# Fitting a Minibinder to Deinococcus Thioredoxin

How can a small helical protein grip a surface where oily side chains lie among charged ones? It must cover the former without stranding the latter away from water or a partner. This site on Deinococcus thioredoxin poses that problem to a 94-residue minibinder. Every structure and binding effect here is computed, not measured.

Target sequence: MNMHRLNDITFAAGVAEGYTLVDFWAPWCAPCRLIGPVLEELAREYQGRISVAKLNVDESAATALRYRAMSLPTLILFKDGEPVRTTVGAQPKRNLKAMLDSELAQDAD

Starting binder: SAEERRAFREFLEELRNSSSPEDRELRRELIRMARDPKQRMFAFFVARFMIRGPNPAKIAEIFREMLQLDLSPDEAKVLRLALSHAERKAAAAQ

A model of the two together, with the target as the first chain:
């Protein structure tokens, strides 16, 4: 399953409802390629609970600047259009899962 | 990262080779920002986009959108200078 691709035009609608984990990346960013498979795993494991999307900062620089995703990779978890968690740099899957699970647990309350 | 520093140097060299007074000012401002840890990533971001981004006309369009964001005075100044640079490149390509 391919992750959804967002850009400056589609971003607001793409994160407006529910949880969306957005990968801010660029083709020149080698660590960005290392986390791609991890994000595909998370997209499958969290299907129906968290959407996973990506945004190429070279093509959508206004959105990247709006959220200050200027060091790559940056992952931002949105809840109903608002950023609620941010990580910078490649993270182990375990850390990303812990972050997602923590947010989902808060929402269940 | 090494790529961010490389793109930054490439853009500074492009500006150094320009005869435009605005490009000399832009270069000076970018160097100043890069020395400040709080502003360095913004300077790298602008330079990367200018060197690795789409064509100059599209870059100018995107910078006009960026100027609508909540920016510091230093950030706004650099973006206006960078927009002027992109507009001149776009005009020269026609």
């Amino acid at each position: 399953m391919n992750m959804h691709r967002l850009n400056d035009i589609t971003f607001a609608a793409g994160v407006a409802e529910g949880y969306t984990l957005v990968d801010f990346w660029a083709p020149w960013c080698a660590p960005c390629r290392l986390i791609g498979p991890v994000l595909e795993e998370l997209a499958r494991e969290y299907q129906g609970r968290i959407s996973v999307a990506k945004l190429n900062v070279d093509e959508s620089a206004a959105t990247a600047l709006r959220y200050r995703a200027m060091s790559l990779p940056t992952l931002i978890l949105f809840k109903d259009g608002e950023p609620v968690r941010t990580t910078v740099g490649a993270q182990p899957k375990r850390n990303l899962k812990a972050m997602l699970d923590s947010e989902l647990a808060q929402d269940a309350d | 990262s090494a790529e961010e520093r490389r793109a930054f140097r490439e853009f500074l060299e492009e500006l150094r080779n320009s005869s435009s007074p605005e490009d000399r000012e832009l270069r000076r401002e970018l160097i100043r920002m890069a020395r400040d840890p709080k502003q360095r990533m913004f300077a790298f971001f602008v330079a990367r986009f200018m060197i690795r981004g789409p064509n100059p006309a599209k870059i100018a369009e995107i910078f006009r959108e960026m100027l609508q964001l909540d920016l510091s005075p230093d950030e706004a100044k650099v973006l206006r200078l960078a927009l002027s640079h992109a507009e001149r490149k776009a005009a020269a390509a026609q």

Each mutant carries two binder substitutions and is compared with the parent sequence, the best design so far.

## Around the target's Leu65 and Met70

Binder Phe42, in helix 3, rests on target Leu65 and Met70, while Glu65 grazes target Ala62. How would affinity compare after changing phenylalanine 42 to methionine and glutamate 65 to threonine? It is predicted to fall. The new residues keep those contacts, but binder Phe45 loses target Leu65. Perhaps a flexible chain supports this patch less well than a ring.

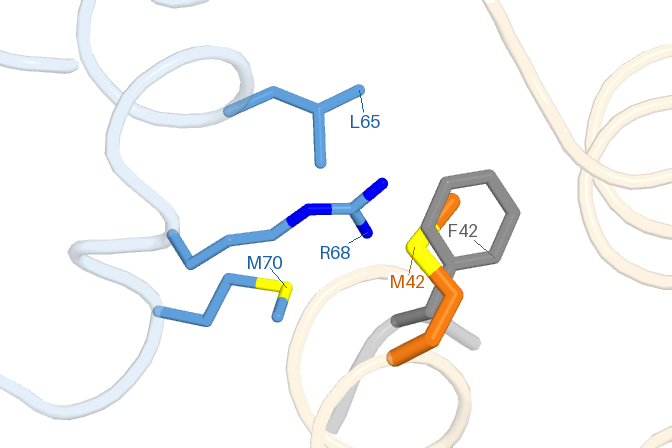
Phenylalanine 42 to methionine beside target Leu65, Arg68 and Met70, with the old side chain gray, the new one orange and target residues blue. Throughout, dashed lines are the polar contacts of just the one model drawn; a bond that most other predictions lack is treated as absent in the text.

In the same helix, Met41 touches target Met70 and Phe49 touches target Ala61. Is changing methionine 41 to proline and phenylalanine 49 to histidine neutral? No, it is predicted to help, and this mutant becomes the parent sequence. Both contacts survive, and His49 also reaches target Asp58, although binder Met66 leaves target Ala61. A polar ring may suit the aspartate's surroundings, but the proline could contribute too.

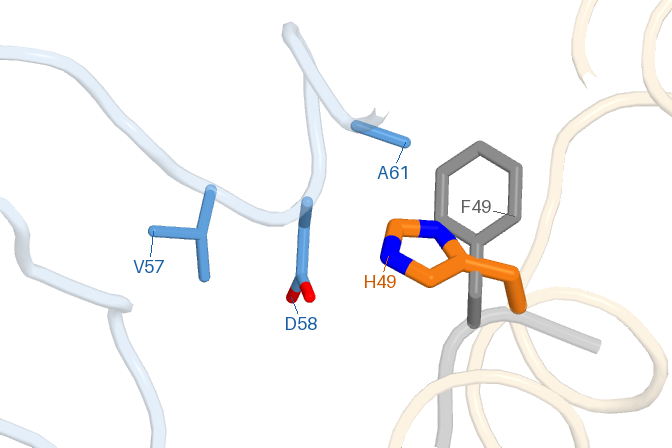
Phenylalanine 49 to histidine near target Val57, Asp58 and Ala61.

Glu3, in helix 1, lies against target Trp28, and Met66, in helix 4, against target Ala62 and Leu65. Does changing glutamate 3 to serine and methionine 66 to phenylalanine improve binding? No, modelled binding is far worse. Ser3 keeps its contact and Phe66 adds target Ala61, while His49 loses target Asp58. A rigid ring may fit poorly here, though the contacts hardly explain so large a drop.

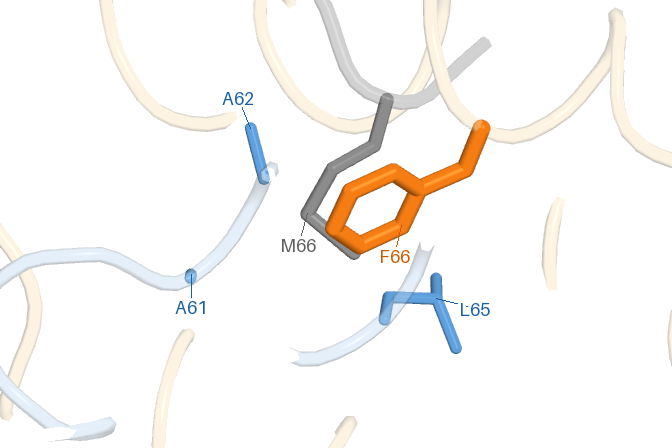
Methionine 66 to phenylalanine beside target Ala61, Ala62 and Leu65.

Pro41 sits on target Met70, and Ile62, in helix 4, brushes target Ala61. What happens to affinity on changing proline 41 to glutamate and isoleucine 62 to serine? It is predicted to rise, and both substitutions are carried forward. Glu41 still covers Met70 and hydrogen-bonds to the backbone and side chain of target Ser71, a plausible source of the gain. Ser62 only skims target Ala62, while binder Met66 regains target Ala61 and His49 loses target Asp58.

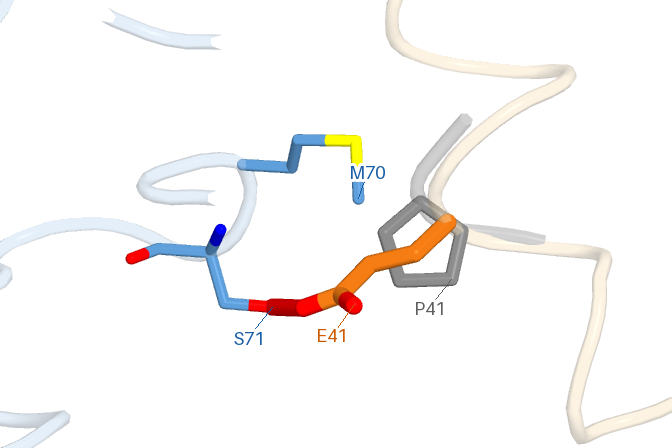
Proline 41 to glutamate beside target Met70 and Ser71.

Phe42 covers target Leu65 and Met70, and loop residue Leu71 lightly touches target Leu65 and Arg68. Is changing phenylalanine 42 to serine and leucine 71 to glutamate neutral? No, it is predicted to be very harmful, and no reliable binding arrangement emerges. Removing two oily side chains probably leaves the patch poorly covered.

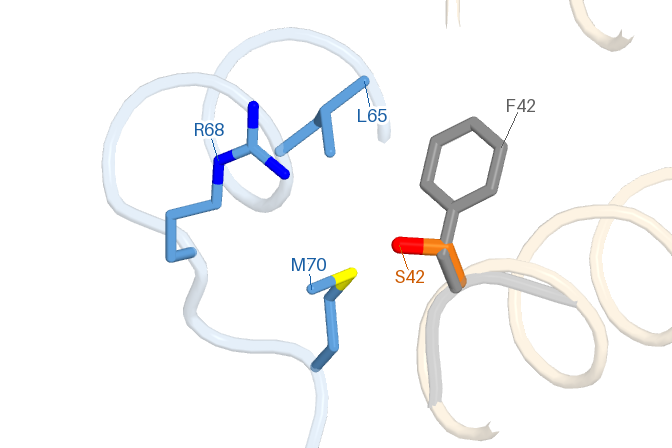
Phenylalanine 42 to serine, overlaid on the parent sequence's pose, with target Leu65, Arg68 and Met70.

Near that same Phe42 patch, the backbone of binder Asp70 hydrogen-bonds to target Arg68. Does changing phenylalanine 42 to valine and aspartate 70 to threonine strengthen binding? No, predicted binding weakens. Val42 reaches only target Met70, and Thr70 barely meets Arg68. Valine seems too short to span the patch, although the lost hydrogen bond may also matter.

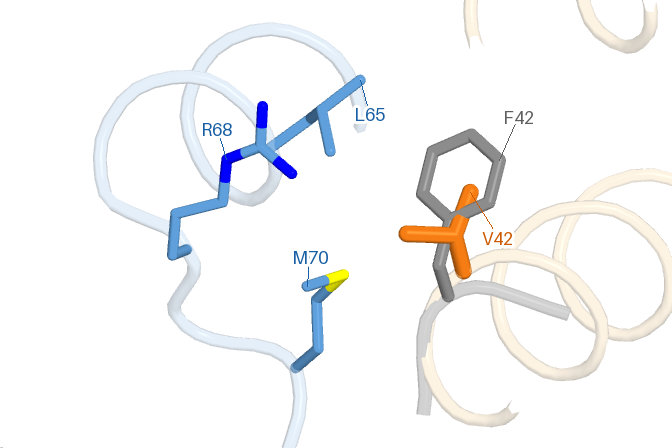
Phenylalanine 42 to valine near target Leu65, Arg68 and Met70.

## The polar edges: target Arg68, Ser71 and Asp58

Target Arg68 meets both the binder's Asp70 backbone and, through a salt bridge, Glu75 in helix 5. How would affinity compare after changing aspartate 70 to glycine and glutamate 75 to aspartate? It is expected to be far lower, with the binder's placement uncertain. The shorter acid may fall short of the arginine, and glycine may loosen the loop.

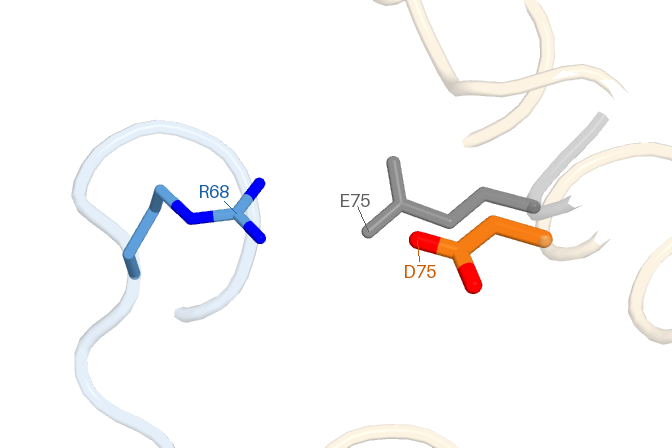
Glutamate 75 to aspartate beside target Arg68.

Glu41 engages target Met70 and Ser71, while Arg52, in helix 3, grazes target Asp58. Is changing glutamate 41 to aspartate and arginine 52 to methionine neutral? Yes, approximately, in the prediction, so the parent sequence stays. Asp41 retains only a hydrogen bond to Ser71, while Met52 settles against target Trp28. Loss and gain may cancel, or both may be minor.

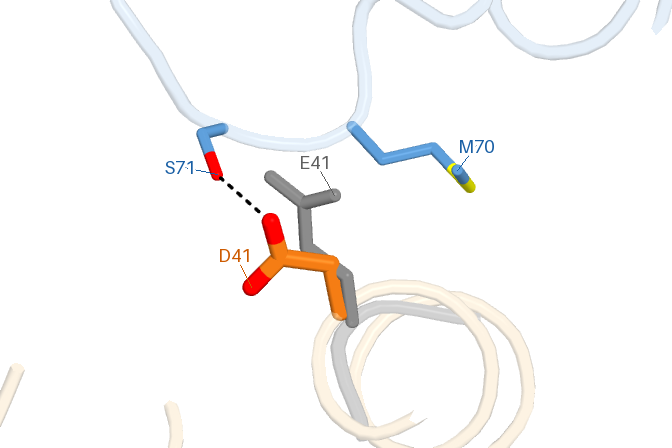
Glutamate 41 to aspartate near target Met70 and Ser71.

Arg48 leans on target Trp28 and forms a salt bridge with target Asp58, as Glu75 does with target Arg68. Does changing arginine 48 to lysine and glutamate 75 to arginine improve binding? No, computed binding is much worse, and no dependable complex appears. Placing a positive charge opposite Arg68 is the likelier cause, though the lysine is never tested alone.

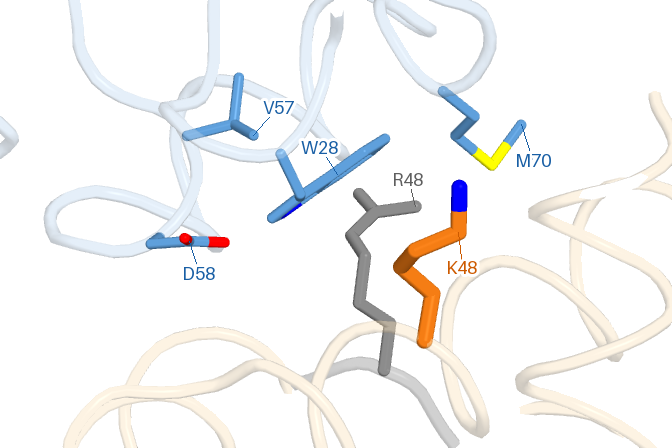
Arginine 48 to lysine among target Trp28, Val57, Asp58 and Met70.

His49 touches target Ala61, whereas Asp74, in helix 5, has no lasting target contact. Where does affinity land after changing histidine 49 to leucine and aspartate 74 to glutamate? It is predicted to stay about level, and neither substitution is kept. Leu49 holds the alanine contact and Glu74 remains unengaged. Covering a small methyl group apparently needs no ring.

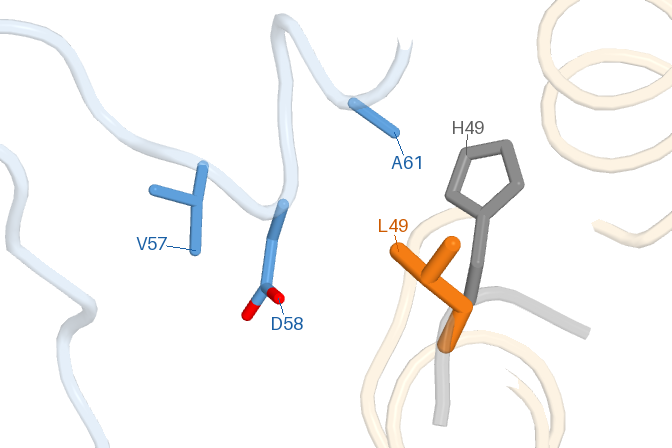
Histidine 49 to leucine near target Val57, Asp58 and Ala61.

Arg48 still meets target Trp28 and Asp58, and His49 target Ala61. Is changing arginine 48 to glutamine and histidine 49 to tyrosine neutral? No, it is predicted to be beneficial, giving a new parent sequence. Gln48 keeps Trp28 but gives up the salt bridge, while Tyr49 keeps Ala61 and hydrogen-bonds to the Asp58 backbone.

The surrounding contacts shift too. Binder Phe45 trades target Ala61 and Leu65 for Val57, and binder Pro54 and Lys58 reach target Asp58 and Glu59, respectively. The new hydrogen bond and repacking may outweigh the lost charge pair, but neither substitution can take sole credit.

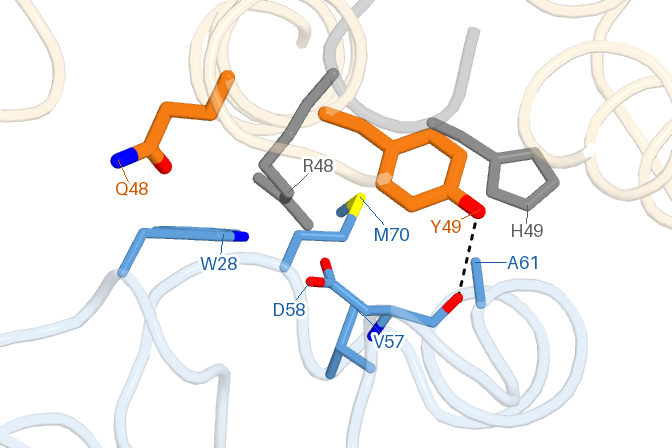
Histidine 49 to tyrosine and arginine 48 to glutamine, with target Trp28, Val57, Asp58, Ala61 and Met70.

## The hydrophobic centre and its rim

Phe45 now lies on target Val57 and Met70, and loop residue Leu69 on target Leu65 and Arg66. Does changing phenylalanine 45 to histidine and leucine 69 to valine tighten binding? No, it is predicted to be far worse, with no convincing docked structure. A more polar ring and a shorter chain probably both weaken the oily centre.

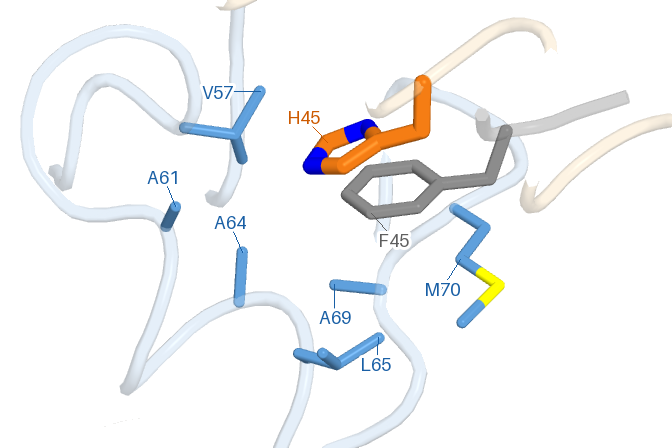
Phenylalanine 45 to histidine among target Val57, Ala61, Ala64, Leu65, Ala69 and Met70.

Phe42 still spans target Leu65 and Met70, while Asp70 now only brushes target Arg68. How would affinity compare after changing phenylalanine 42 to lysine and aspartate 70 to asparagine? It is modelled as much lower, and the binder cannot be placed with confidence. Lysine likely brings an unwelcome charge onto the oily patch, near Arg68.

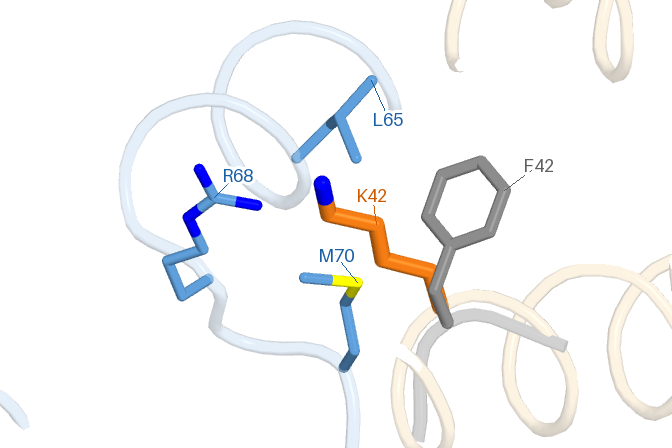
Phenylalanine 42 to lysine near target Leu65, Arg68 and Met70.

Glu3 now lacks a consistent target contact, and Glu65 sits near the like charge of target Asp8. Is changing glutamate 3 to phenylalanine and glutamate 65 to aspartate neutral? Yes, predicted binding is roughly unchanged, and the parent sequence stands. Phe3 reaches target Trp28, while Asp65 remains near Asp8. The added contact may be too peripheral to matter.

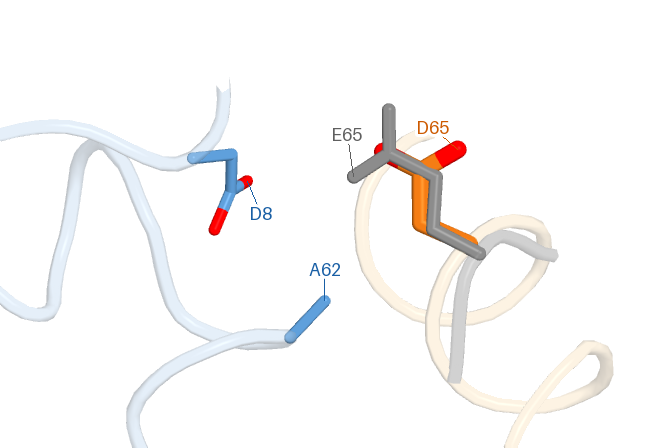
Glutamate 65 to aspartate near target Asp8 and Ala62.

Loop residue Gly53 skims target Trp28 and Asp58, and Glu75 pairs with target Arg68. Does changing glycine 53 to tyrosine and glutamate 75 to aspartate improve binding? No, expected binding drops sharply, leaving no trustworthy pose. Aspartate 75 again accompanies a large loss, suggesting that reach matters, although tyrosine could also strain the loop.

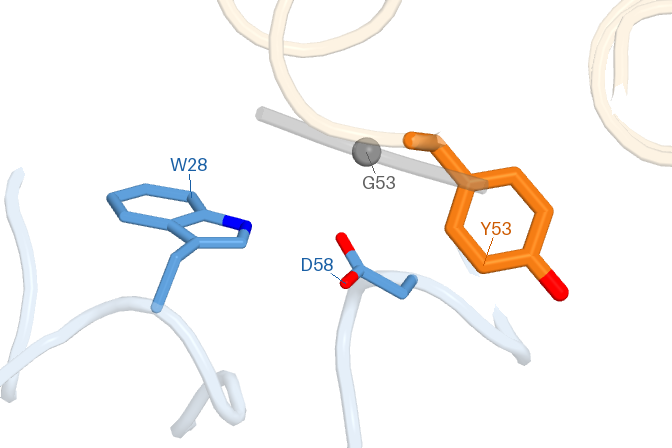
Glycine 53 to tyrosine near target Trp28 and Asp58.

Met66 lies across target Ala61, Ala62 and Leu65, while Leu71 grazes target Leu65 and Arg68. How would affinity compare after changing methionine 66 to tryptophan and leucine 71 to phenylalanine? It is predicted to be far lower, and the complex is left ill-defined. As with phenylalanine at 66, a bulky ring may crowd the target helix, though the second substitution clouds the inference.

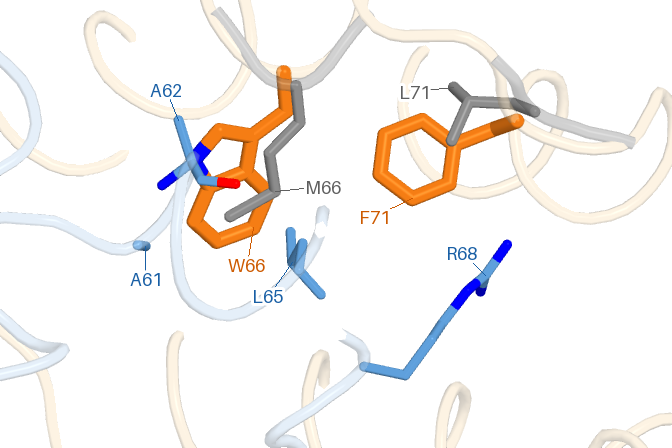
Methionine 66 to tryptophan and leucine 71 to phenylalanine, with target Ala61, Ala62, Leu65 and Arg68.

## What the target asks of a binder

The best design carries Glu41, Gln48, Tyr49 and Ser62. Its interface is confidently modelled, and it is predicted to bind far better than the starting binder.

Final binder: SAEERRAFREFLEELRNSSSPEDRELRRELIRMARDPKQREFAFFVAQYMIRGPNPAKIAESFREMLQLDLSPDEAKVLRLALSHAERKAAAAQ

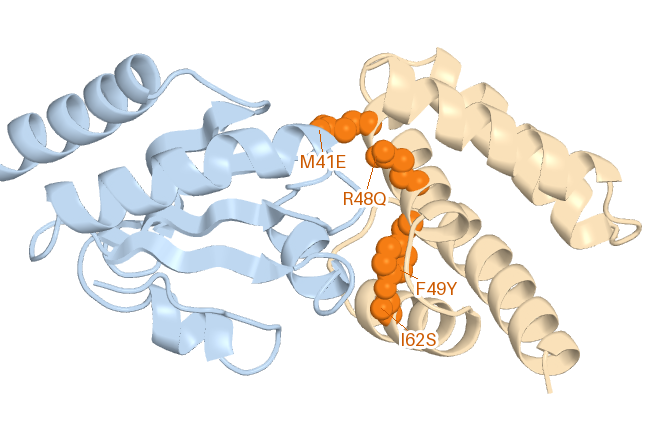
The final complex, with the target pale blue, the binder pale orange and side chains that differ from the start as orange spheres.

Because substitutions come in pairs, lessons about single positions are inferences. The predictions favor a hydrophobic centre: phenylalanines at binder positions 42 and 45 over target Val57, Leu65 and Met70, with flexible Met66 and Leu69 along the helix bearing target Leu65.

Around it, they favor polar partners: an acid at binder position 41 for target Ser71, glutamine at 48 against target Trp28, tyrosine at 49 for the target's Asp58 backbone, and glutamate at 75 for target Arg68. They disfavor smaller or polar replacements in the centre, aromatic bulk at 66, and a shortened or reversed charge at 75.